The starting design, a 63-residue minibinder, lay across an SseB protein N-terminal domain-containing protein from Cyanobacteriota. Its three strands paired with target strands, and its helix rested against a largely hydrophobic helical surface. All structures and outcomes described here were computed, and none was measured experimentally.

Target sequence: MDLTQQIQALIDNAPADGTTPKMVEAIAPVLTTLASQLHHSDYHILQTLDQGWVVTTLSNRAQPEVEKNVVYAFPTLKDAADFQSNWDPQIIAMPVPVTHILFQMLALDTVNSTVFFDTPGNLTAGTEVRREDLQRLVQTQLQHTQSAPRSYPSNLPPDIA

Starting binder sequence: PPLLRPIYPHQFGDDDDDDDDDDEDNHYYRRARYPSVYRYPGGLTPWEQFRLYLLRNHGIKFN

Structure prediction before any mutation:
Amino acid sequence: MDLTQQIQALIDNAPADGTTPKMVEAIAPVLTTLASQLHHSDYHILQTLDQGWVVTTLSNRAQPEVEKNVVYAFPTLKDAADFQSNWDPQIIAMPVPVTHILFQMLALDTVNSTVFFDTPGNLTAGTEVRREDLQRLVQTQLQHTQSAPRSYPSNLPPDIA
Amino acid sequence: PPLLRPIYPHQFGDDDDDDDDDDEDNHYYRRARYPSVYRYPGGLTPWEQFRLYLLRNHGIKFN
């Protein structure tokens, strides 16, 4: 699926409450812009059978009190399988469209980042998208689309004349 | 503005190397091979969580 088709699928699956599909449409430019800078249209995400996303907690050697919660997105099923090393048979890898991963990050409130591995077979390098950066882009996008009608900015310029 | 960042993900497996490097990307490691699983608070569906995110962070209300 190309990015436009991915966004349409997201809209079509949204609750028919009159508002949620419009909000997906409003944030879609953020999702598609970020997705266009990533390397694959789909990634495999490790999930439980009840669709819980697997989160990996990273510790910091220099600051032992610091932790970072990461979701990994794999270009192939084999990459995901190699990562998990079969430690839990109830964990499966499911393909997810890249725009749907970015969309889901907004809801994953304990996750700091998603790391998208760029190259099949190479789990040593990837592209990180931080959740707080995504939230900031969404906030800016929603403020931009919520333009309020107004006359002149205050009375300053017209009243001077 | 692009917000994507290149990252060198941590090596999988044993991360017990004694490395004093101050590079931030080199300081992160997987503490254990057994990850956790995100659970939606209160059993919310992904769409309910998204709507809650919009309400709490952007003041958007739903029918």

The variant P9I ranked better than the starting design. In the binder's first strand, Pro9 had touched target Phe117, Thr124 and Ala125. Isoleucine kept Phe117, reached Leu58 and Tyr72, and formed a backbone hydrogen bond with Thr124. Proline lacks an amide hydrogen, so the replacement probably improved strand pairing as well as hydrophobic contact. It was carried forward.

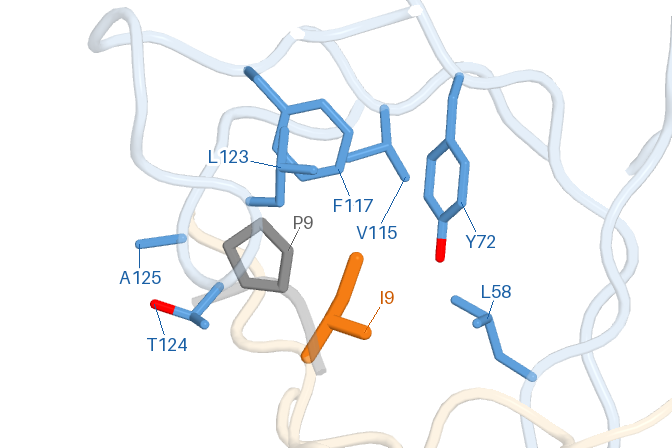
P9I near target Leu58, Tyr72, Phe117 and Thr124, with the old side chain gray, the new one orange and target residues blue. The close-ups each come from a single predicted structure, whose polar contacts are dashed; only those that persist from model to model count as bonds in the text.

I7L+Y8H+D25L ranked about level with the best design so far and was not kept. In the first strand, Leu7 retained the backbone bond to target Gly126 but touched fewer neighbors, and His8 only grazed target Ala125. Loop residue 25 bonded to target Asn60 through its backbone with either side chain.

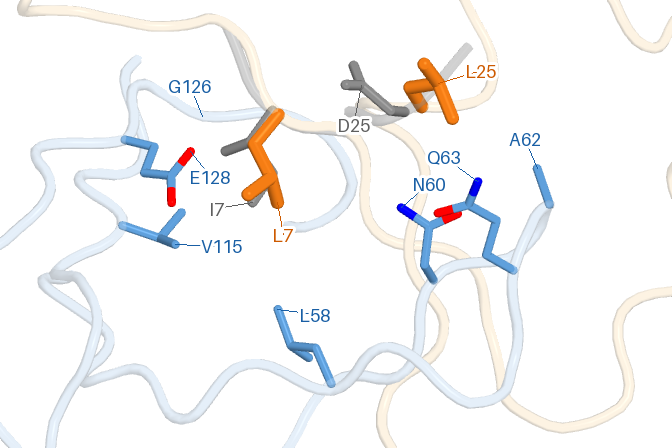
I7L and D25L with target Asn60, Val115, Gly126 and Glu128.

Y29L+R39W+I60F ranked far worse. Binder Tyr29 had paired with target Ser59 and leaned on Arg61, binder Arg39 had formed a salt bridge with target Asp50, and binder Ile60 had touched target Met23. The variant could not be placed reliably, so neither its contacts nor the responsible replacement could be identified.

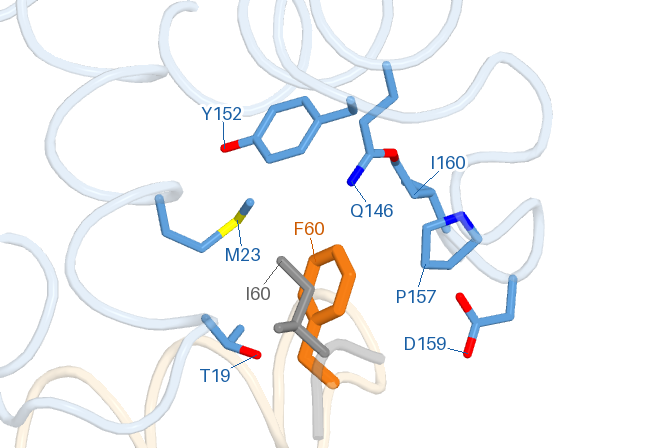
I60F with target Thr19, Met23 and Gln146.

R5N+Q49M+N63D left the ranking essentially unchanged. Binder Asn5 kept the backbone bond to target Glu128 and removed a positive charge beside target Arg130. Met49 in the binder's helix met target Ala107 more fully, while the terminal Asp63 made no stable contact. The set was not adopted.

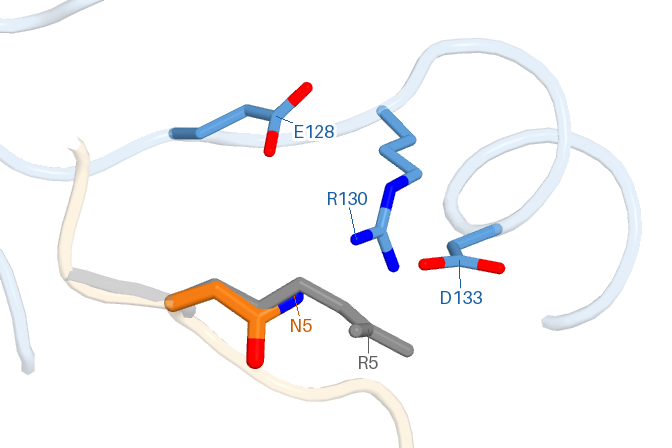
R5N with target Glu128, Arg130 and Asp133.

With R30G, the ranking again held steady. Arg30, in the binder's second strand, had lain against target Thr56, Leu58 and Phe83; glycine offered only a backbone bond to Ser59. Binder Gln11 meanwhile gained a hydrogen bond to target Tyr72. The arginine appeared dispensable, although it stayed in the design.

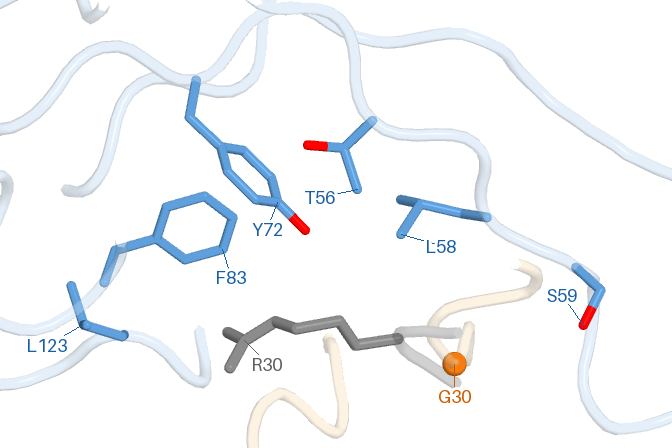
R30G with target Thr56, Leu58, Ser59 and Phe83.

R5E also ranked about the same and was set aside. It turned the like-charge pairing with target Arg130 into a salt bridge and preserved the backbone bond to Glu128. Together with the asparagine variant, this suggested that the backbone mattered more than the charge at binder position 5.

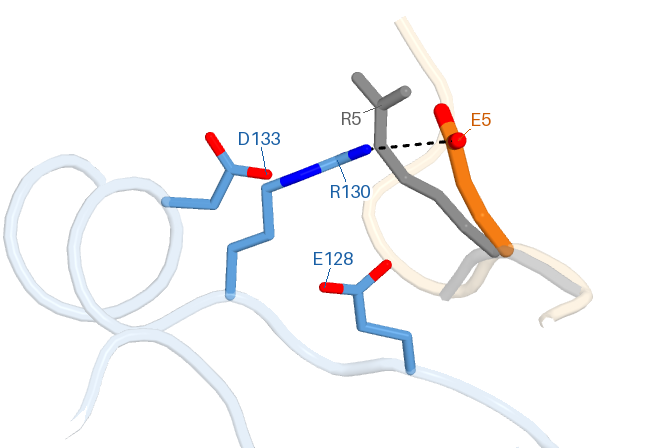
R5E with target Glu128, Arg130 and Asp133.

R33K+Y34R+R51Q ranked better and became the best design so far. In the binder's helix, Arg51 had touched target Pro15 and formed a salt bridge with Asp17, whereas glutamine hydrogen-bonded to both Asp17 and Thr20. Binder loop residue 33 traded a salt bridge with target Glu67 for contact with Thr57, and residue 34 had no lasting partner before or after. The neutral amide may have suited its polar site, but no replacement was tested alone.

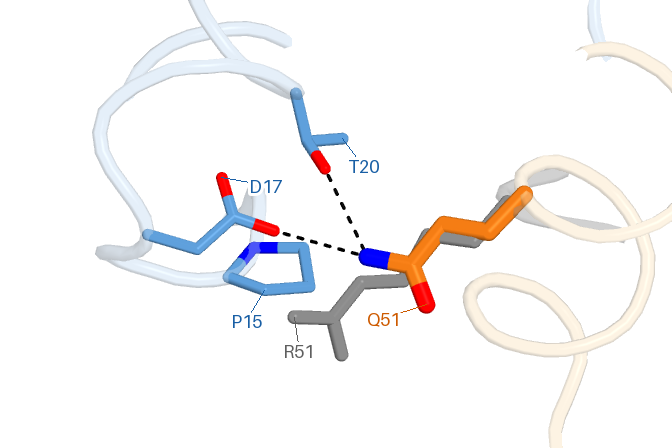
R51Q with target Pro15, Asp17 and Thr20.

F50Y ranked worse. Both rings, projecting from the binder's helix, contacted target Thr20, Ile27 and Phe103, so the contacts did not explain the difference. One possibility was the cost of burying a hydroxyl in a mostly nonpolar pocket.

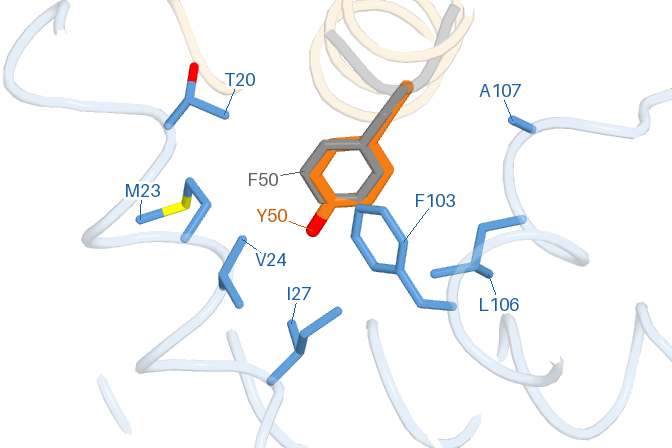
F50Y with target Thr20, Met23, Ile27 and Phe103.

One helical turn further along, Y53L likewise ranked worse. Binder Tyr53 had rested against target Leu106 and Gln135, which leucine only brushed. The shorter side chain probably could not cover this surface as the broad tyrosine ring did.

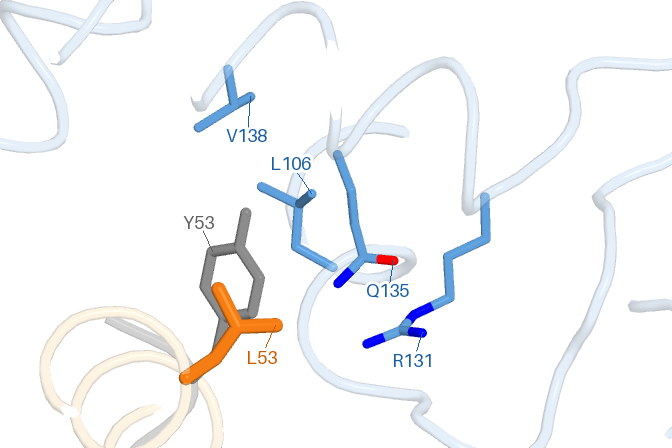
Y53L with target Leu106, Arg131 and Gln135.

F12M made no appreciable difference to the ranking and was not kept. Binder loop residue 12 lost its contact with target Leu123, and neighboring Gln11 lost its hold on target Tyr72. New hydrogen bonds between binder His27 and target Arg61 may have compensated.

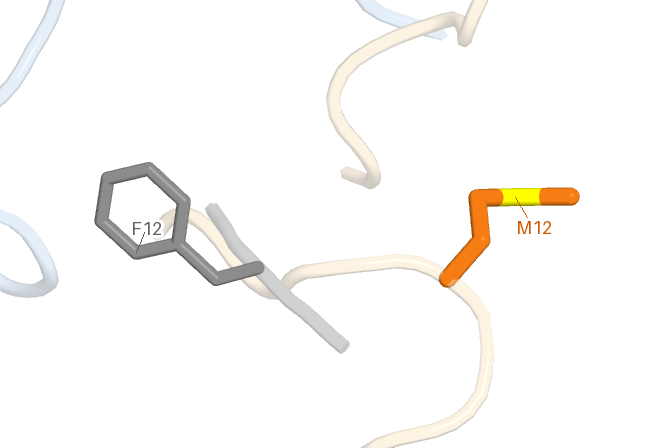
F12M, with the old binder laid onto the new pose and no target residue close enough to be drawn.

R30Y ranked better and was carried forward. By this stage binder Arg30 made a backbone bond to target Ser59 and sat near the like-charged Arg61. Tyrosine lay against target Leu58, Ser59, Asn60 and Lys68 and hydrogen-bonded to Lys68, while the Ser59 backbone bond passed to binder Arg31. Because glycine had removed the charge without benefit in an earlier background, the gain probably came from the ring's added contacts and the shifted pairing.

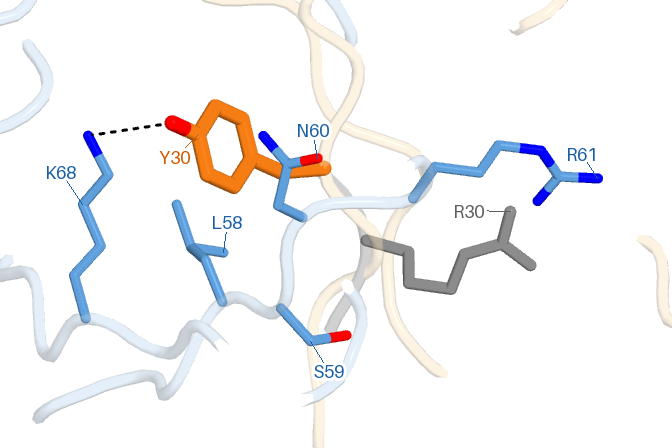
R30Y with target Leu58, Ser59, Asn60, Arg61 and Lys68.

Tested alone, I7L ranked on a par with the best design so far. Binder Leu7 lost contact with target Val115 but still touched Glu128 and bonded to the Gly126 backbone. Either aliphatic side chain seemed acceptable, and isoleucine was retained.

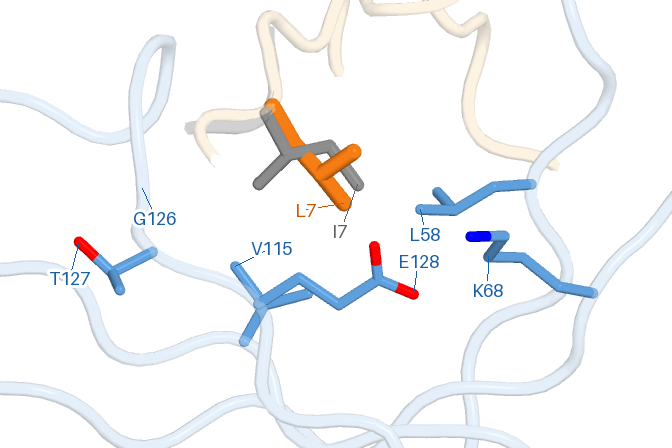
I7L with target Val115, Gly126 and Glu128.

R34Y+Y53H+F62R ranked worse. Binder Tyr34 gained backbone pairing with target Thr57, and His53 still reached target Leu106 and Gln135, but Arg62 gave up the phenylalanine's contacts with target Thr19 and Thr20. That loss, or the smaller and more polar ring at position 53, could have been responsible.

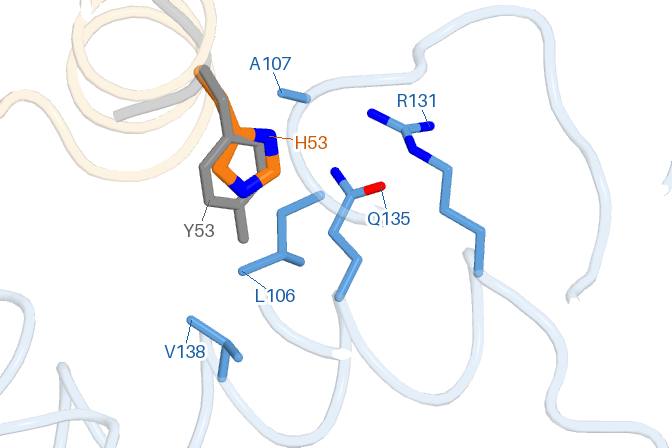
Y53H with target Leu106, Ala107 and Gln135.

The ranking was also worse for L3Y+Y8R+Y30R. Near the binder's N-terminus, Tyr3 lost the leucine's contact with target Leu34, and Arg8 no longer lay on target Ala125. Restoring binder Arg30 removed the ring contacts and the hydrogen bond to target Lys68. This reversal of an earlier gain probably contributed, although the other replacements may have too.

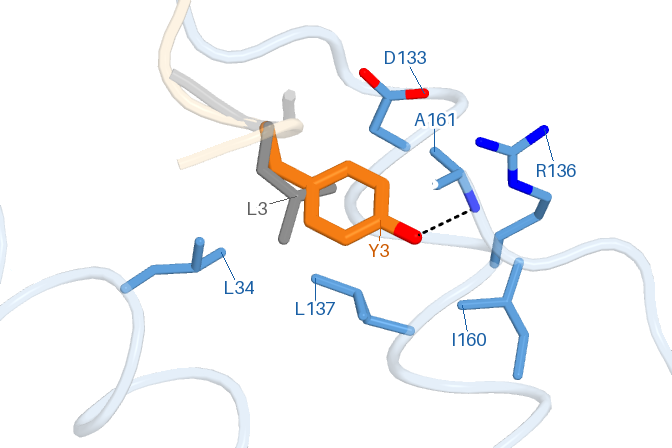
L3Y with target Leu34, Asp133 and Leu137.

I9F+V37M+Q51K ranked far worse. Binder Phe9 kept the isoleucine's partners, but nearby Gln11 lost its hydrogen bonds to target Tyr72 and Leu123, perhaps displaced by the larger ring. In the binder's third strand, Met37 left target Thr48 and Gly52 for Ile91. Binder Lys51 reverted to an arginine-like salt bridge with target Asp17, dropping the Thr20 bond. These effects could not be separated.

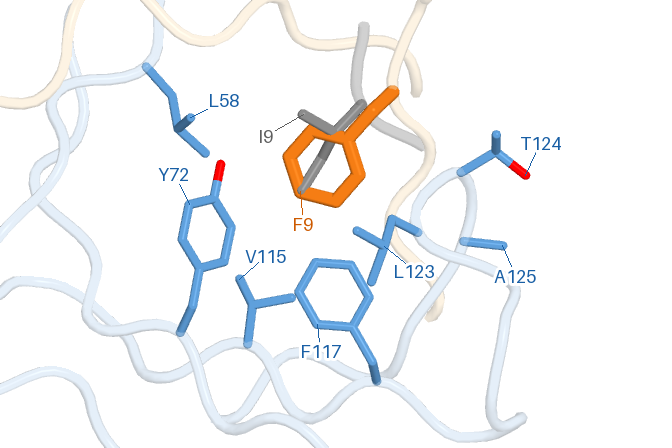
I9F with target Leu58, Tyr72, Val115 and Phe117.

Y29L+V37E+P46L ranked far worse as well. Binder Leu29 kept its backbone bond to target Arg61 but lost the side-chain contact, and the charged Glu37 withdrew from target Thr48 and Gly52. Leu46, in the binder's helix, gained contact with target Phe103 and Gln104. Positions 29 and 37 had each now appeared in two large setbacks, which made them suspects without isolating either.

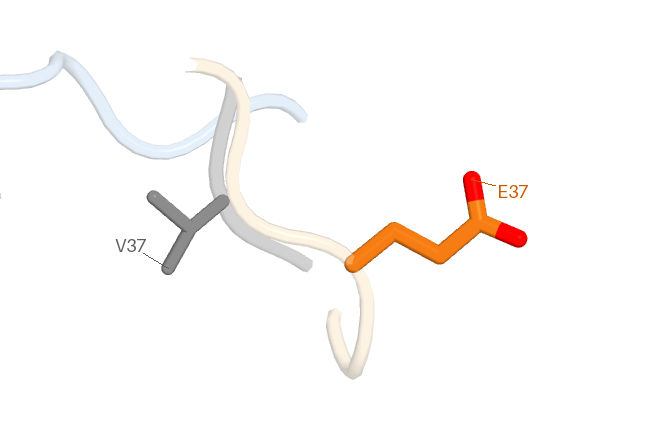
V37E, with the old binder laid onto the new pose and no target residue close enough to be drawn.

P6K+N26L+H27E ranked better, and all three replacements were kept. Binder Pro6 had hardly reached the target, whereas lysine formed a salt bridge with target Asp118. Binder loop residues 26 and 27 had lacked stable partners; Leu26 now lay against target Arg61 and Ala62, and Glu27 made a backbone-mediated hydrogen bond to Asn60. Any of these added contacts might have accounted for the gain.

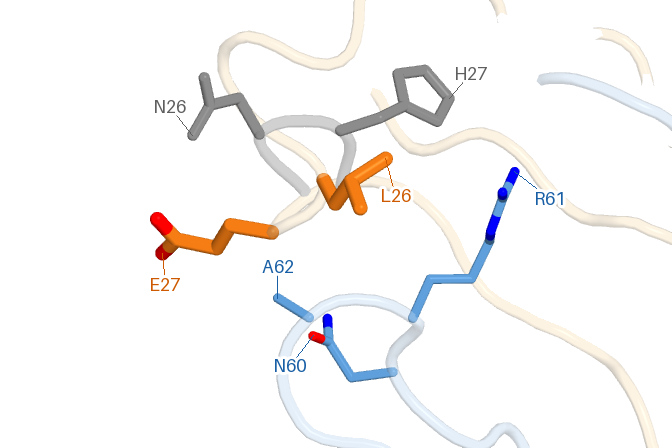
N26L and H27E with target Asn60, Arg61 and Ala62.

The single replacement Q11I ranked far worse. In the loop after the binder's first strand, Gln11 had hydrogen-bonded to target Tyr72 and the backbone of Leu123. Isoleucine touched target Phe83 and Leu123, but its side chain could form neither bond. The site appeared to favor a polar amide, although the Tyr72 bond had been lost without penalty in F12M and so was unlikely to be the whole explanation.

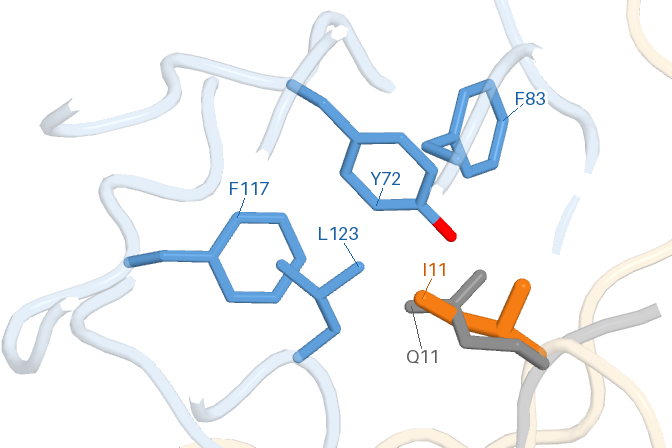
Q11I with target Tyr72, Phe83 and Leu123.

V37I ranked about the same and was not adopted. Binder Ile37 preserved the contacts with target Thr48 and Gly52 and added Val54. Unlike methionine and glutamate, it shared valine's compact, β-branched shape, which plausibly kept it seated.

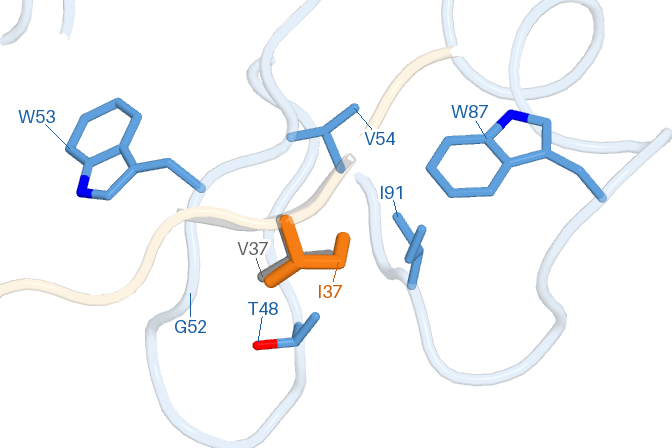
V37I with target Thr48, Gly52 and Val54.

The best design overall carried P6K+P9I+N26L+H27E+R30Y+R33K+Y34R+R51Q. It ranked far better than the starting design, and its interface was predicted with confidence.

Final binder sequence: PPLLRKIYIHQFGDDDDDDDDDDEDLEYYYRAKRPSVYRYPGGLTPWEQFQLYLLRNHGIKFN

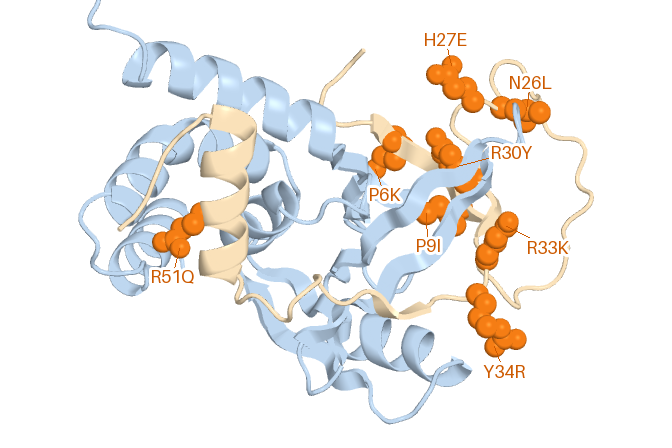
The whole final complex, with the target pale blue, the binder pale orange and side chains that differ from the start shown as orange spheres.

Overall, the predictions favored a binder that paired its backbone with the target's strands around Trp53 to Arg61 and Thr124 to Glu128. Along these strands, the best-supported binder side chains were isoleucine at 9 for the hydrophobic patch at target Phe117, glutamine at 11 for target Tyr72 and Leu123, and tyrosine at 30 beside target Lys68. Valine or isoleucine suited position 37, either isoleucine or leucine suited position 7, and charge mattered little at 5. On the binder's helix, Phe50 and Tyr53 were preferred for the surface around target Ile27, Phe103 and Leu106; Trp47 made extensive contacts nearby but was never varied. Binder Lys6, Leu26, Glu27, Lys33, Arg34 and Gln51 were supported only in combination.

The predictions disfavored proline at binder position 9, isoleucine at 11, a ring hydroxyl at 50 and leucine at 53. With less certainty, they also argued against removing the rings at 29 and 62 or placing a long or charged side chain at 37.